The target is a DUF4377 domain-containing protein from Bacteroidota.

Target sequence: MKSINKRFYFAFVCALLFVVTSCESEDTDILFSDLEVFVSGTLSGNPRSDLKVAIYETEEDAINEVNALTFPQFTDSAGYAFFQDLEPGFRYWVRVDTTLIHNINETEQLDEGFNEISMTIL

Starting minibinder sequence: NVELFGQTVYFMEDSIEEIIYLIEERIKELEEEIIEAGGDADENAIEELILYMILLRDLIERKENQ

Backbone model:
Amino acid sequence: MKSINKRFYFAFVCALLFVVTSCESEDTDILFSDLEVFVSGTLSGNPRSDLKVAIYETEEDAINEVNALTFPQFTDSAGYAFFQDLEPGFRYWVRVDTTLIHNINETEQLDEGFNEISMTIL
Amino acid sequence: NVELFGQTVYFMEDSIEEIIYLIEERIKELEEEIIEAGGDADENAIEELILYMILLRDLIERKENQ
Repeated sequence: MKSINKRFYFAFVCALLFVVTSCESEDTDILFSDLEVFVSGTLSGNPRSDLKVAIYETEEDAINEVNALTFPQFTDSAGYAFFQDLEPGFRYWVRVDTTLIHNINETEQLDEGFNEISMTIL
Repeated sequence: NVELFGQTVYFMEDSIEEIIYLIEERIKELEEEIIEAGGDADENAIEELILYMILLRDLIERKENQ
């Protein structure tokens, strides 16, 4: 009977949905934000590699280069730097240093999980 | 600090005279690199040179107005 196949399909779909929702709810121990920073040149738009990037709670801390929230990271060959384990619900200040200049921008309020910011630098 | 292209620019040194000196030295270095490379000059080096020339002008004006 075709009804038996529909019941198995329905039960299988419900089980998949239950497993998926269970997996997501089990990540309460990981209430952190990850931040991907993309760095590009203001005039050229080219990705900039091997630049030092750091994250701060305040503009003043970023300007003074004190109380960085993480170890500094360096942009990769595609112009990306990655930061993990930030506290969600806050805006942070991202500092990118070139030879003589430090470029400082504020993020949006970070969500749990993956966040992005693009910075043009001088 | 100086605003350039809608951004606030922060320097690693506090003395405007020292910053001007360092920028002038960096401009010389970049000019030599670009000339030596000829048509193969690094686009990032050219961009850096342009930015520092603009910045140097603004810093000299700021120093003269103080």

All structures here are predicted, and every verdict on binding is computed from them rather than measured.

The first design changes Leu51 to Ile in the binder's second helix, where the leucine rests against the target's Leu43 and Leu122. This binder is predicted to bind far more strongly than the starting design and becomes the baseline. Isoleucine touches the same two leucines, while the binder's Arg26 gains contact with target Thr99 and its Phe5 leaves Leu122. The branched shape may fit this hydrophobic patch better, though the contacts alone do not explain so large a gain.

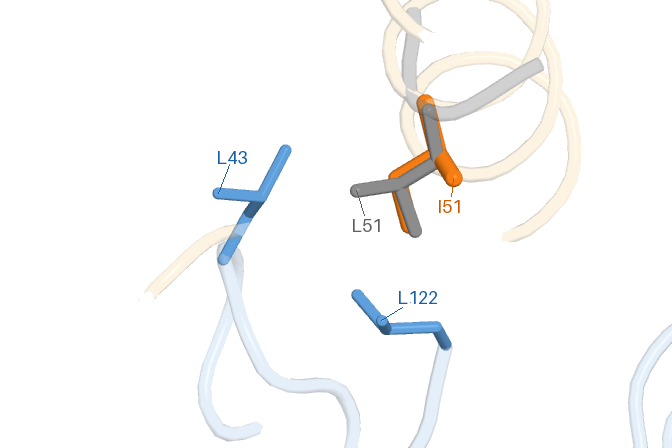
Leu51 to Ile beside target Leu43 and Leu122, with the old side chain in gray, the new one in orange and target residues in blue. Dashes in these pictures mark polar contacts in a single prediction; the description keeps to bonds found in a majority of the models.

The binder's Phe5, in a loop, lies against target Thr42 and Leu43. Changing Phe5 to Met likely makes a much looser binder than the baseline. Methionine keeps only Leu43, and the binder's Gln7 loses a hydrogen bond to target Thr120. A flat, rigid ring probably covers this surface better than a flexible chain.

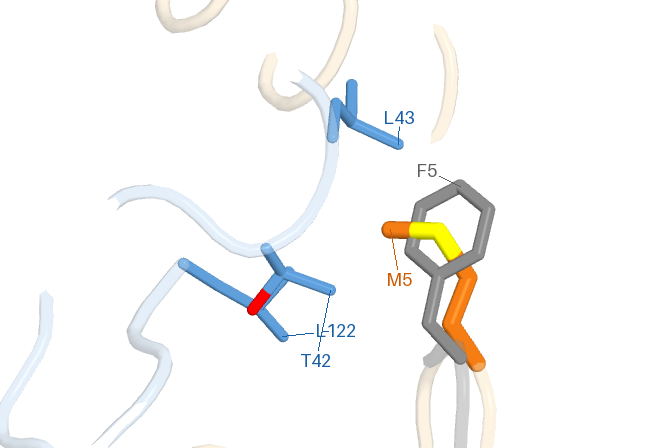
Phe5 to Met, with target Thr42, Leu43 and Leu122.

Gln7, on the binder's second strand, hydrogen bonds to target Thr42 and Thr120, including the latter's backbone, and touches Leu122. Carrying Gln7 to Leu, the binder is predicted to bind far worse than the baseline. Leucine contacts Thr42 and Leu122 but has no polar group, so the lost hydrogen bonds are the likely cost.

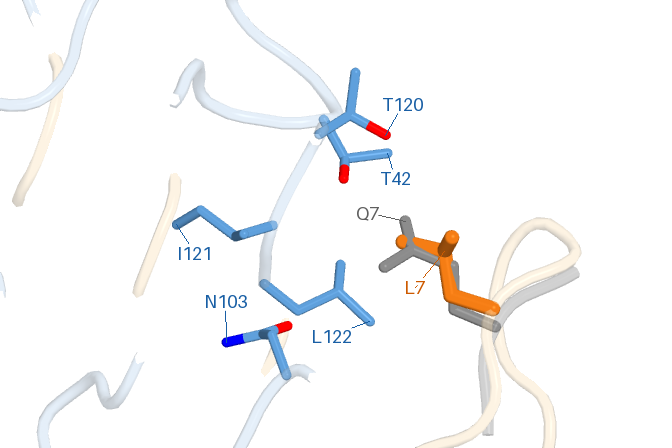
Gln7 to Leu, with target Thr42, Thr120 and Leu122.

Arg26, in the binder's first helix, leans on target Thr99 and Leu100. Swapping Arg26 to Trp is expected to leave an about equally good binder, so the baseline stays. Tryptophan touches only Thr99, and the binder's Glu48 trades its hydrogen bond to Thr99 for a salt bridge with target Arg48. These changes may roughly cancel.

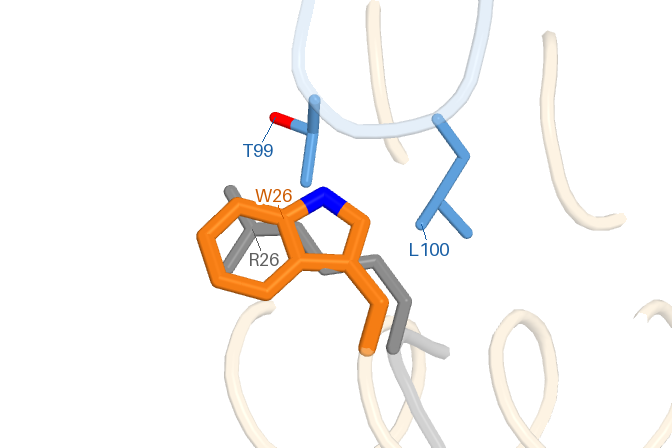
Arg26 to Trp, with target Thr99 and Leu100.

The next design changes Glu43 to Gln in the binder's second helix, where the glutamate hydrogen bonds to target Asn46. This binder is predicted to bind more weakly than the baseline. Glutamine only grazes Asn46. Although the two side chains are similar in size, the charged carboxylate is probably the better acceptor for the asparagine's amide.

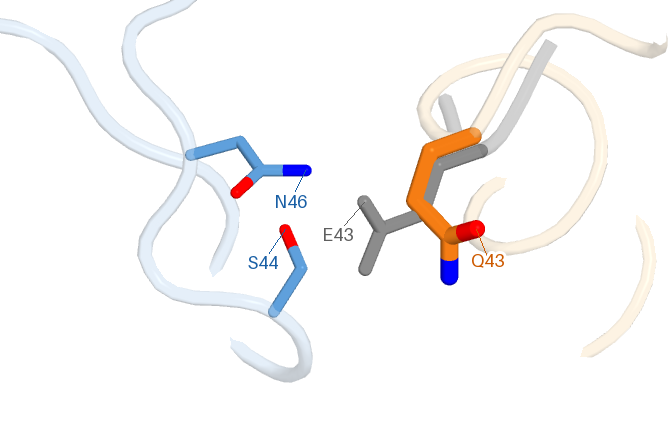
Glu43 to Gln, with target Ser44 and Asn46.

Further along that helix, Ile50 sits against target Leu43. Changing Ile50 to Leu likely makes the binder much looser than the baseline. The new leucine hardly reaches Leu43. These isomers differ only in where they branch, which suggests that shape matters here as well as hydrophobicity.

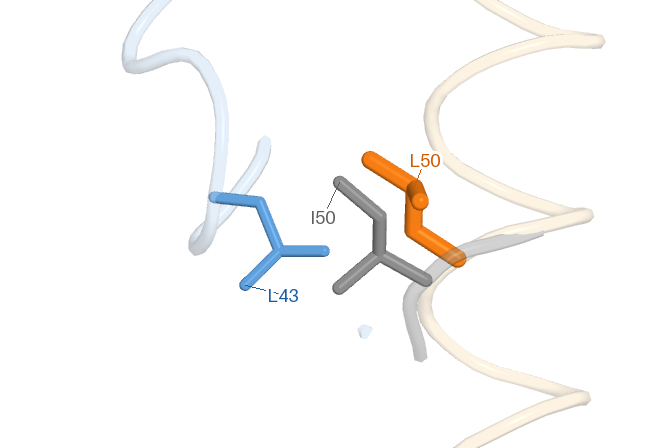
Ile50 to Leu, with target Leu43.

Another design returns to the binder's Arg26, which contacts target Thr99 and Leu100. Carrying Arg26 to Leu, the binder is modelled as binding far worse than the baseline. Leucine keeps both contacts, and the binder's Glu48 switches partners just as it does with tryptophan. This time, however, binder Gln7 also loses a hydrogen bond to target Thr120, and binder Tyr52 loses its bond to the Leu100 backbone. The shorter side chain may let the binder settle differently.

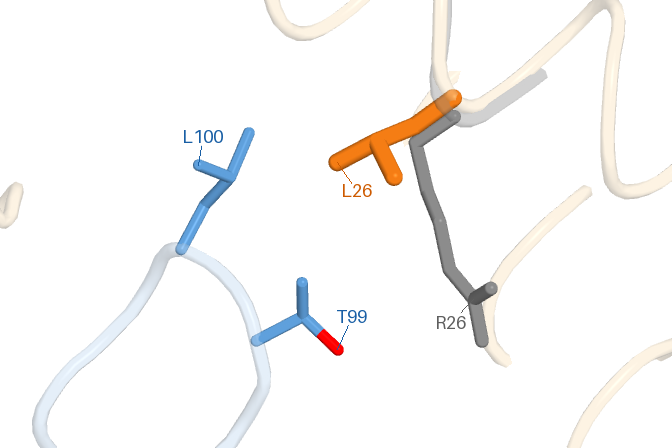
Arg26 to Leu, with target Thr99 and Leu100.

Phe11, in the loop after the binder's second strand, touches target Ile101. Swapping Phe11 to Lys is expected to leave a much weaker binder. Lysine finds no lasting partner, and the binder's Glu47 stops nestling against target Ser44. A flexible, charged chain is probably a poor replacement for an aromatic ring beside this hydrophobic stretch.

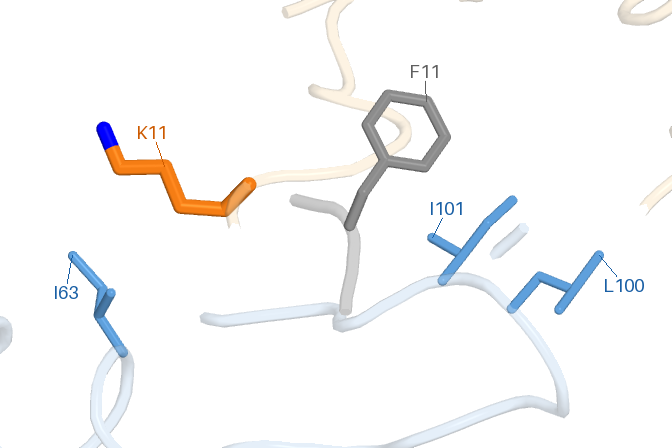
Phe11 to Lys, with target Ile63, Leu100 and Ile101.

The next substitution is Glu47 to Leu, in the binder's second helix. The glutamate lies against target Gly41, Leu43 and Ser44, and hydrogen bonds to the backbone of Thr42, Leu43 and Ser44 and to the serine's side chain. This binder is predicted to bind far more weakly than the baseline. Its placement is too uncertain for new contacts to be read. A carboxylate can gather several backbone NH groups at once, and leucine presumably removes that anchor.

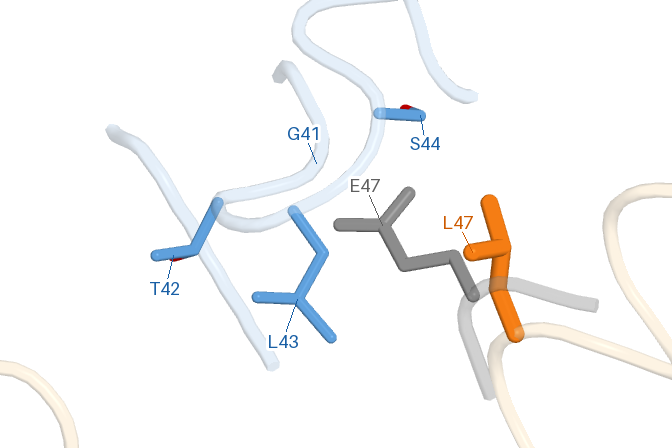
Glu47 to Leu, with target Gly41, Thr42, Leu43 and Ser44.

Met12, in a binder loop, rests on target His102. Changing Met12 to Asp likely makes a tighter binder, and this design becomes the baseline. Aspartate keeps the contact and adds a hydrogen bond to the histidine, a plausible source of the gain. Elsewhere, the binder's Phe5 and Val9 pick up target Leu122 and its Gln7 moves against Thr42, while Phe5 leaves Thr42 and Ile23 leaves target Leu100.

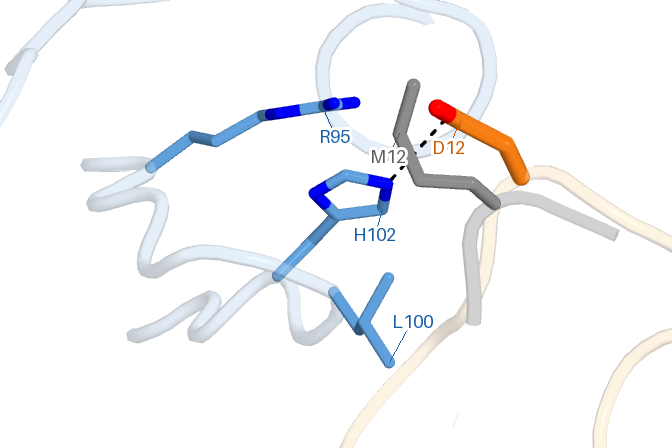
Met12 to Asp, with target Arg95, Leu100 and His102.

One design combines Gln7 to Lys with Tyr52 to Phe. The binder's Gln7 bonds to target Thr42 and Thr120, while Tyr52, in the second helix, touches target Leu100 and Ile101 and bonds to the Leu100 backbone. Carrying both substitutions, the binder is predicted to bind much like the baseline, which stays. Lysine still bonds to Thr120 but not to Thr42. Phenylalanine keeps the ring contacts but, lacking a hydroxyl, loses the backbone bond. Their separate effects cannot be told apart.

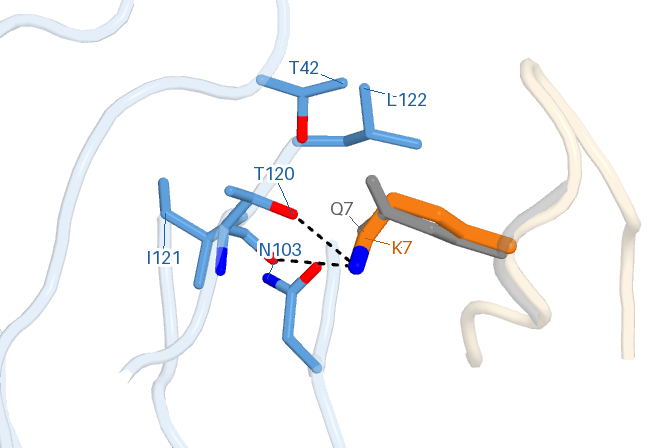
Gln7 to Lys, with target Thr42, Thr120 and Leu122.

Another pairs Tyr10 to Trp with Phe11 to Tyr. On the binder's second strand, Tyr10 hydrogen bonds to target Glu59, touches Ile63, His102 and Ile104, and pairs backbone to backbone with His102. Its neighbour Phe11 now contacts target Leu100 and Ile101. Swapping in both is expected to give a stronger binder, which becomes the baseline.

Tryptophan gives up the Glu59 bond but keeps the rest, and Tyr11 only brushes the target. The binder's Asp12 gains a salt bridge with target Arg95, while its Leu4 and Asn44 ease away from target Leu122 and Arg48, respectively. The broader ring or the salt bridge may help, but neither substitution can be credited alone.

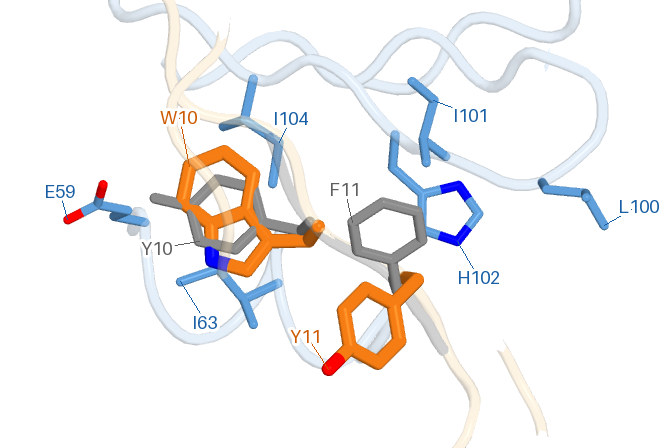
Tyr10 to Trp and Phe11 to Tyr, with target Glu59, Ile63, Ile101, His102 and Ile104.

The next design changes Leu4 to Phe on the binder's first strand, where the leucine now just skims target Leu122. This binder is predicted to bind far more weakly than the baseline. Phenylalanine does reach Leu122, but the binder's Gln7 loses its close fit against target Thr42 and a hydrogen bond to Thr120, and the Asp12 salt bridge disappears. The bulkier ring may win its contact by displacing more useful ones.

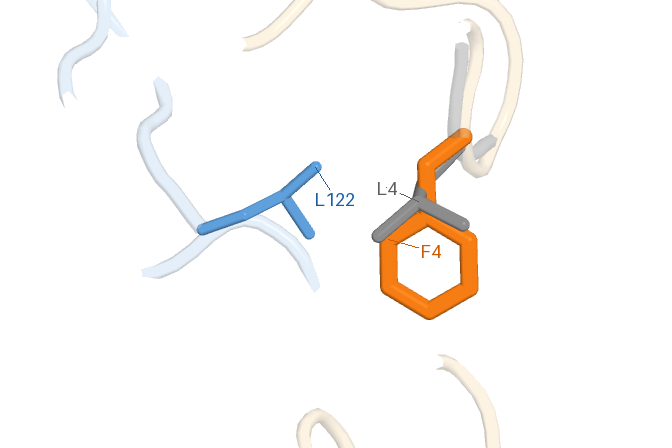
Leu4 to Phe, with target Leu122.

The binder's Gln7 still bonds to target Thr42 and Thr120. Changing Gln7 to Lys, now on its own, likely makes the binder looser than the baseline. Lysine keeps the Thr120 bonds and binder Leu4 regains target Leu122, but the Thr42 bond is lost. An amide can both donate and accept hydrogen bonds, whereas lysine only donates, which may explain the drop. The earlier tie involved a second substitution and a different baseline, so it does not show that lysine is harmless.

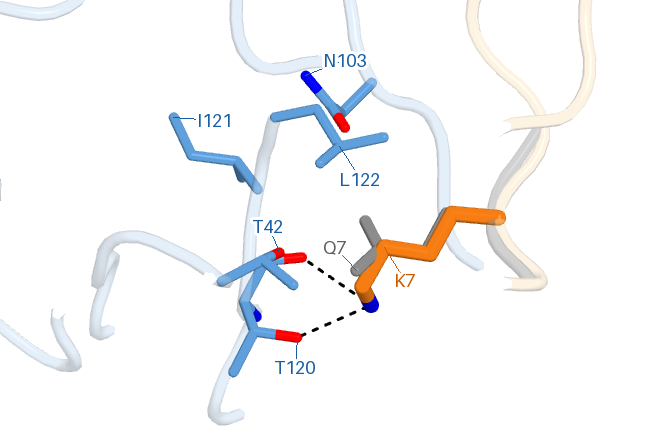
Gln7 to Lys, with target Thr42, Thr120 and Leu122.

Ile54, in the binder's second helix, has no consistent contact with the target. Carrying Ile54 to Met, the binder is predicted to bind about as well as the baseline, which is kept. Methionine also stays clear of the target, so this hydrophobic exchange probably matters little to the interface.

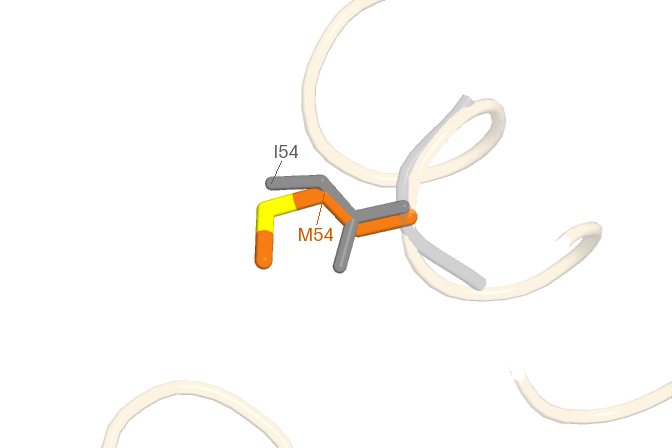
Ile54 to Met, with no target residue near enough to draw.

Val9, on the binder's second strand, touches target Ile101 and Leu122. Swapping Val9 to Met is expected to leave a much weaker binder. Methionine reaches both, but the binder's Gln7 loses a hydrogen bond to target Thr120, and its Arg26 and Glu48 lose hold of target Thr99. The longer chain may crowd a space that suits the compact, strand-favoring valine.

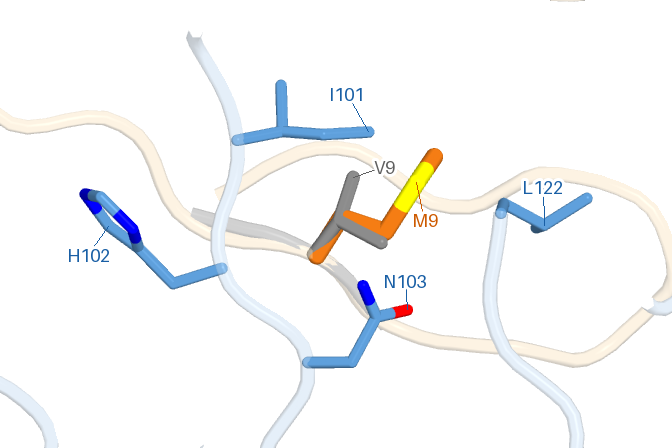
Val9 to Met, with target Ile101, His102 and Leu122.

A further design combines Gln7 to Tyr with Leu22 to Thr. The binder's Gln7 bonds to target Thr42 and Thr120, and Leu22, in the first helix, touches target Leu100. This binder is predicted to bind far more weakly than the baseline. Tyrosine keeps one bond to Thr120 but loses those to its backbone and to Thr42, while threonine still touches Leu100. Binder Leu4 regains target Leu122, but the Asp12 salt bridge and Glu48's bond to target Thr99 vanish. Either substitution, or both, could be responsible.

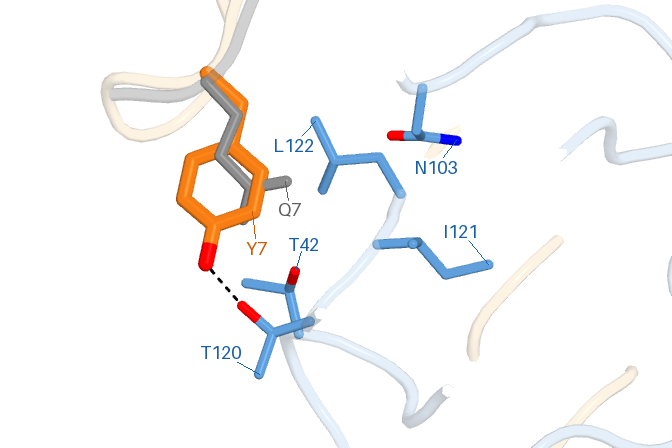
Gln7 to Tyr, with target Thr42, Thr120 and Leu122.

The best design overall carries Tyr10 to Trp, Phe11 to Tyr, Met12 to Asp and Leu51 to Ile. It has a confidently modelled interface and is predicted to bind far better than the starting design.

Final sequence: NVELFGQTVWYDEDSIEEIIYLIEERIKELEEEIIEAGGDADENAIEELIIYMILLRDLIERKENQ

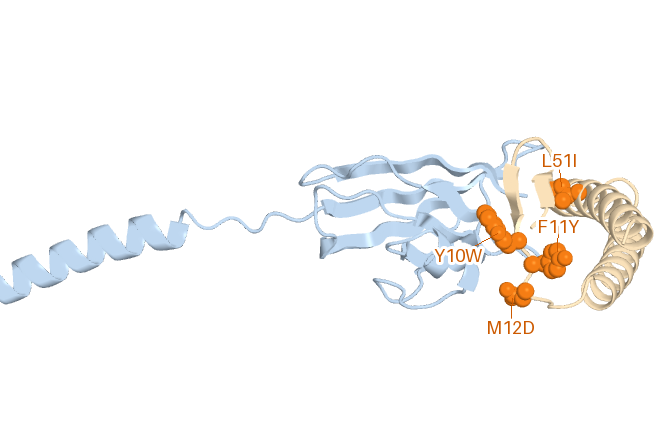
The final complex, with the target in pale blue, the binder in pale orange and the changed side chains as orange spheres.

Against this target, the predictions favor closely fitted hydrophobic side chains around its Leu43, Ile101 and Leu122, supplied by the binder's Phe5, Val9, Ile50 and Ile51. They also favor aromatic residues at binder positions 10 and 11, with Trp10 lying against target Ile63, His102 and Ile104. Binder Leu22, Arg26 and Tyr52 cover target Leu100, and position 26 tolerates tryptophan but not leucine.

The preferred polar residues on the binder are Glu47 for the target backbone from Thr42 to Ser44, Gln7 for Thr42 and Thr120, Glu43 for Asn46, and Asp12 for His102 and Arg95. The predictions argue against leucine at binder positions 7, 47 or 50, methionine at 5, lysine at 11, and extra bulk at 4 or 9, where a larger side chain touches the target but appears to cost hydrogen bonds elsewhere.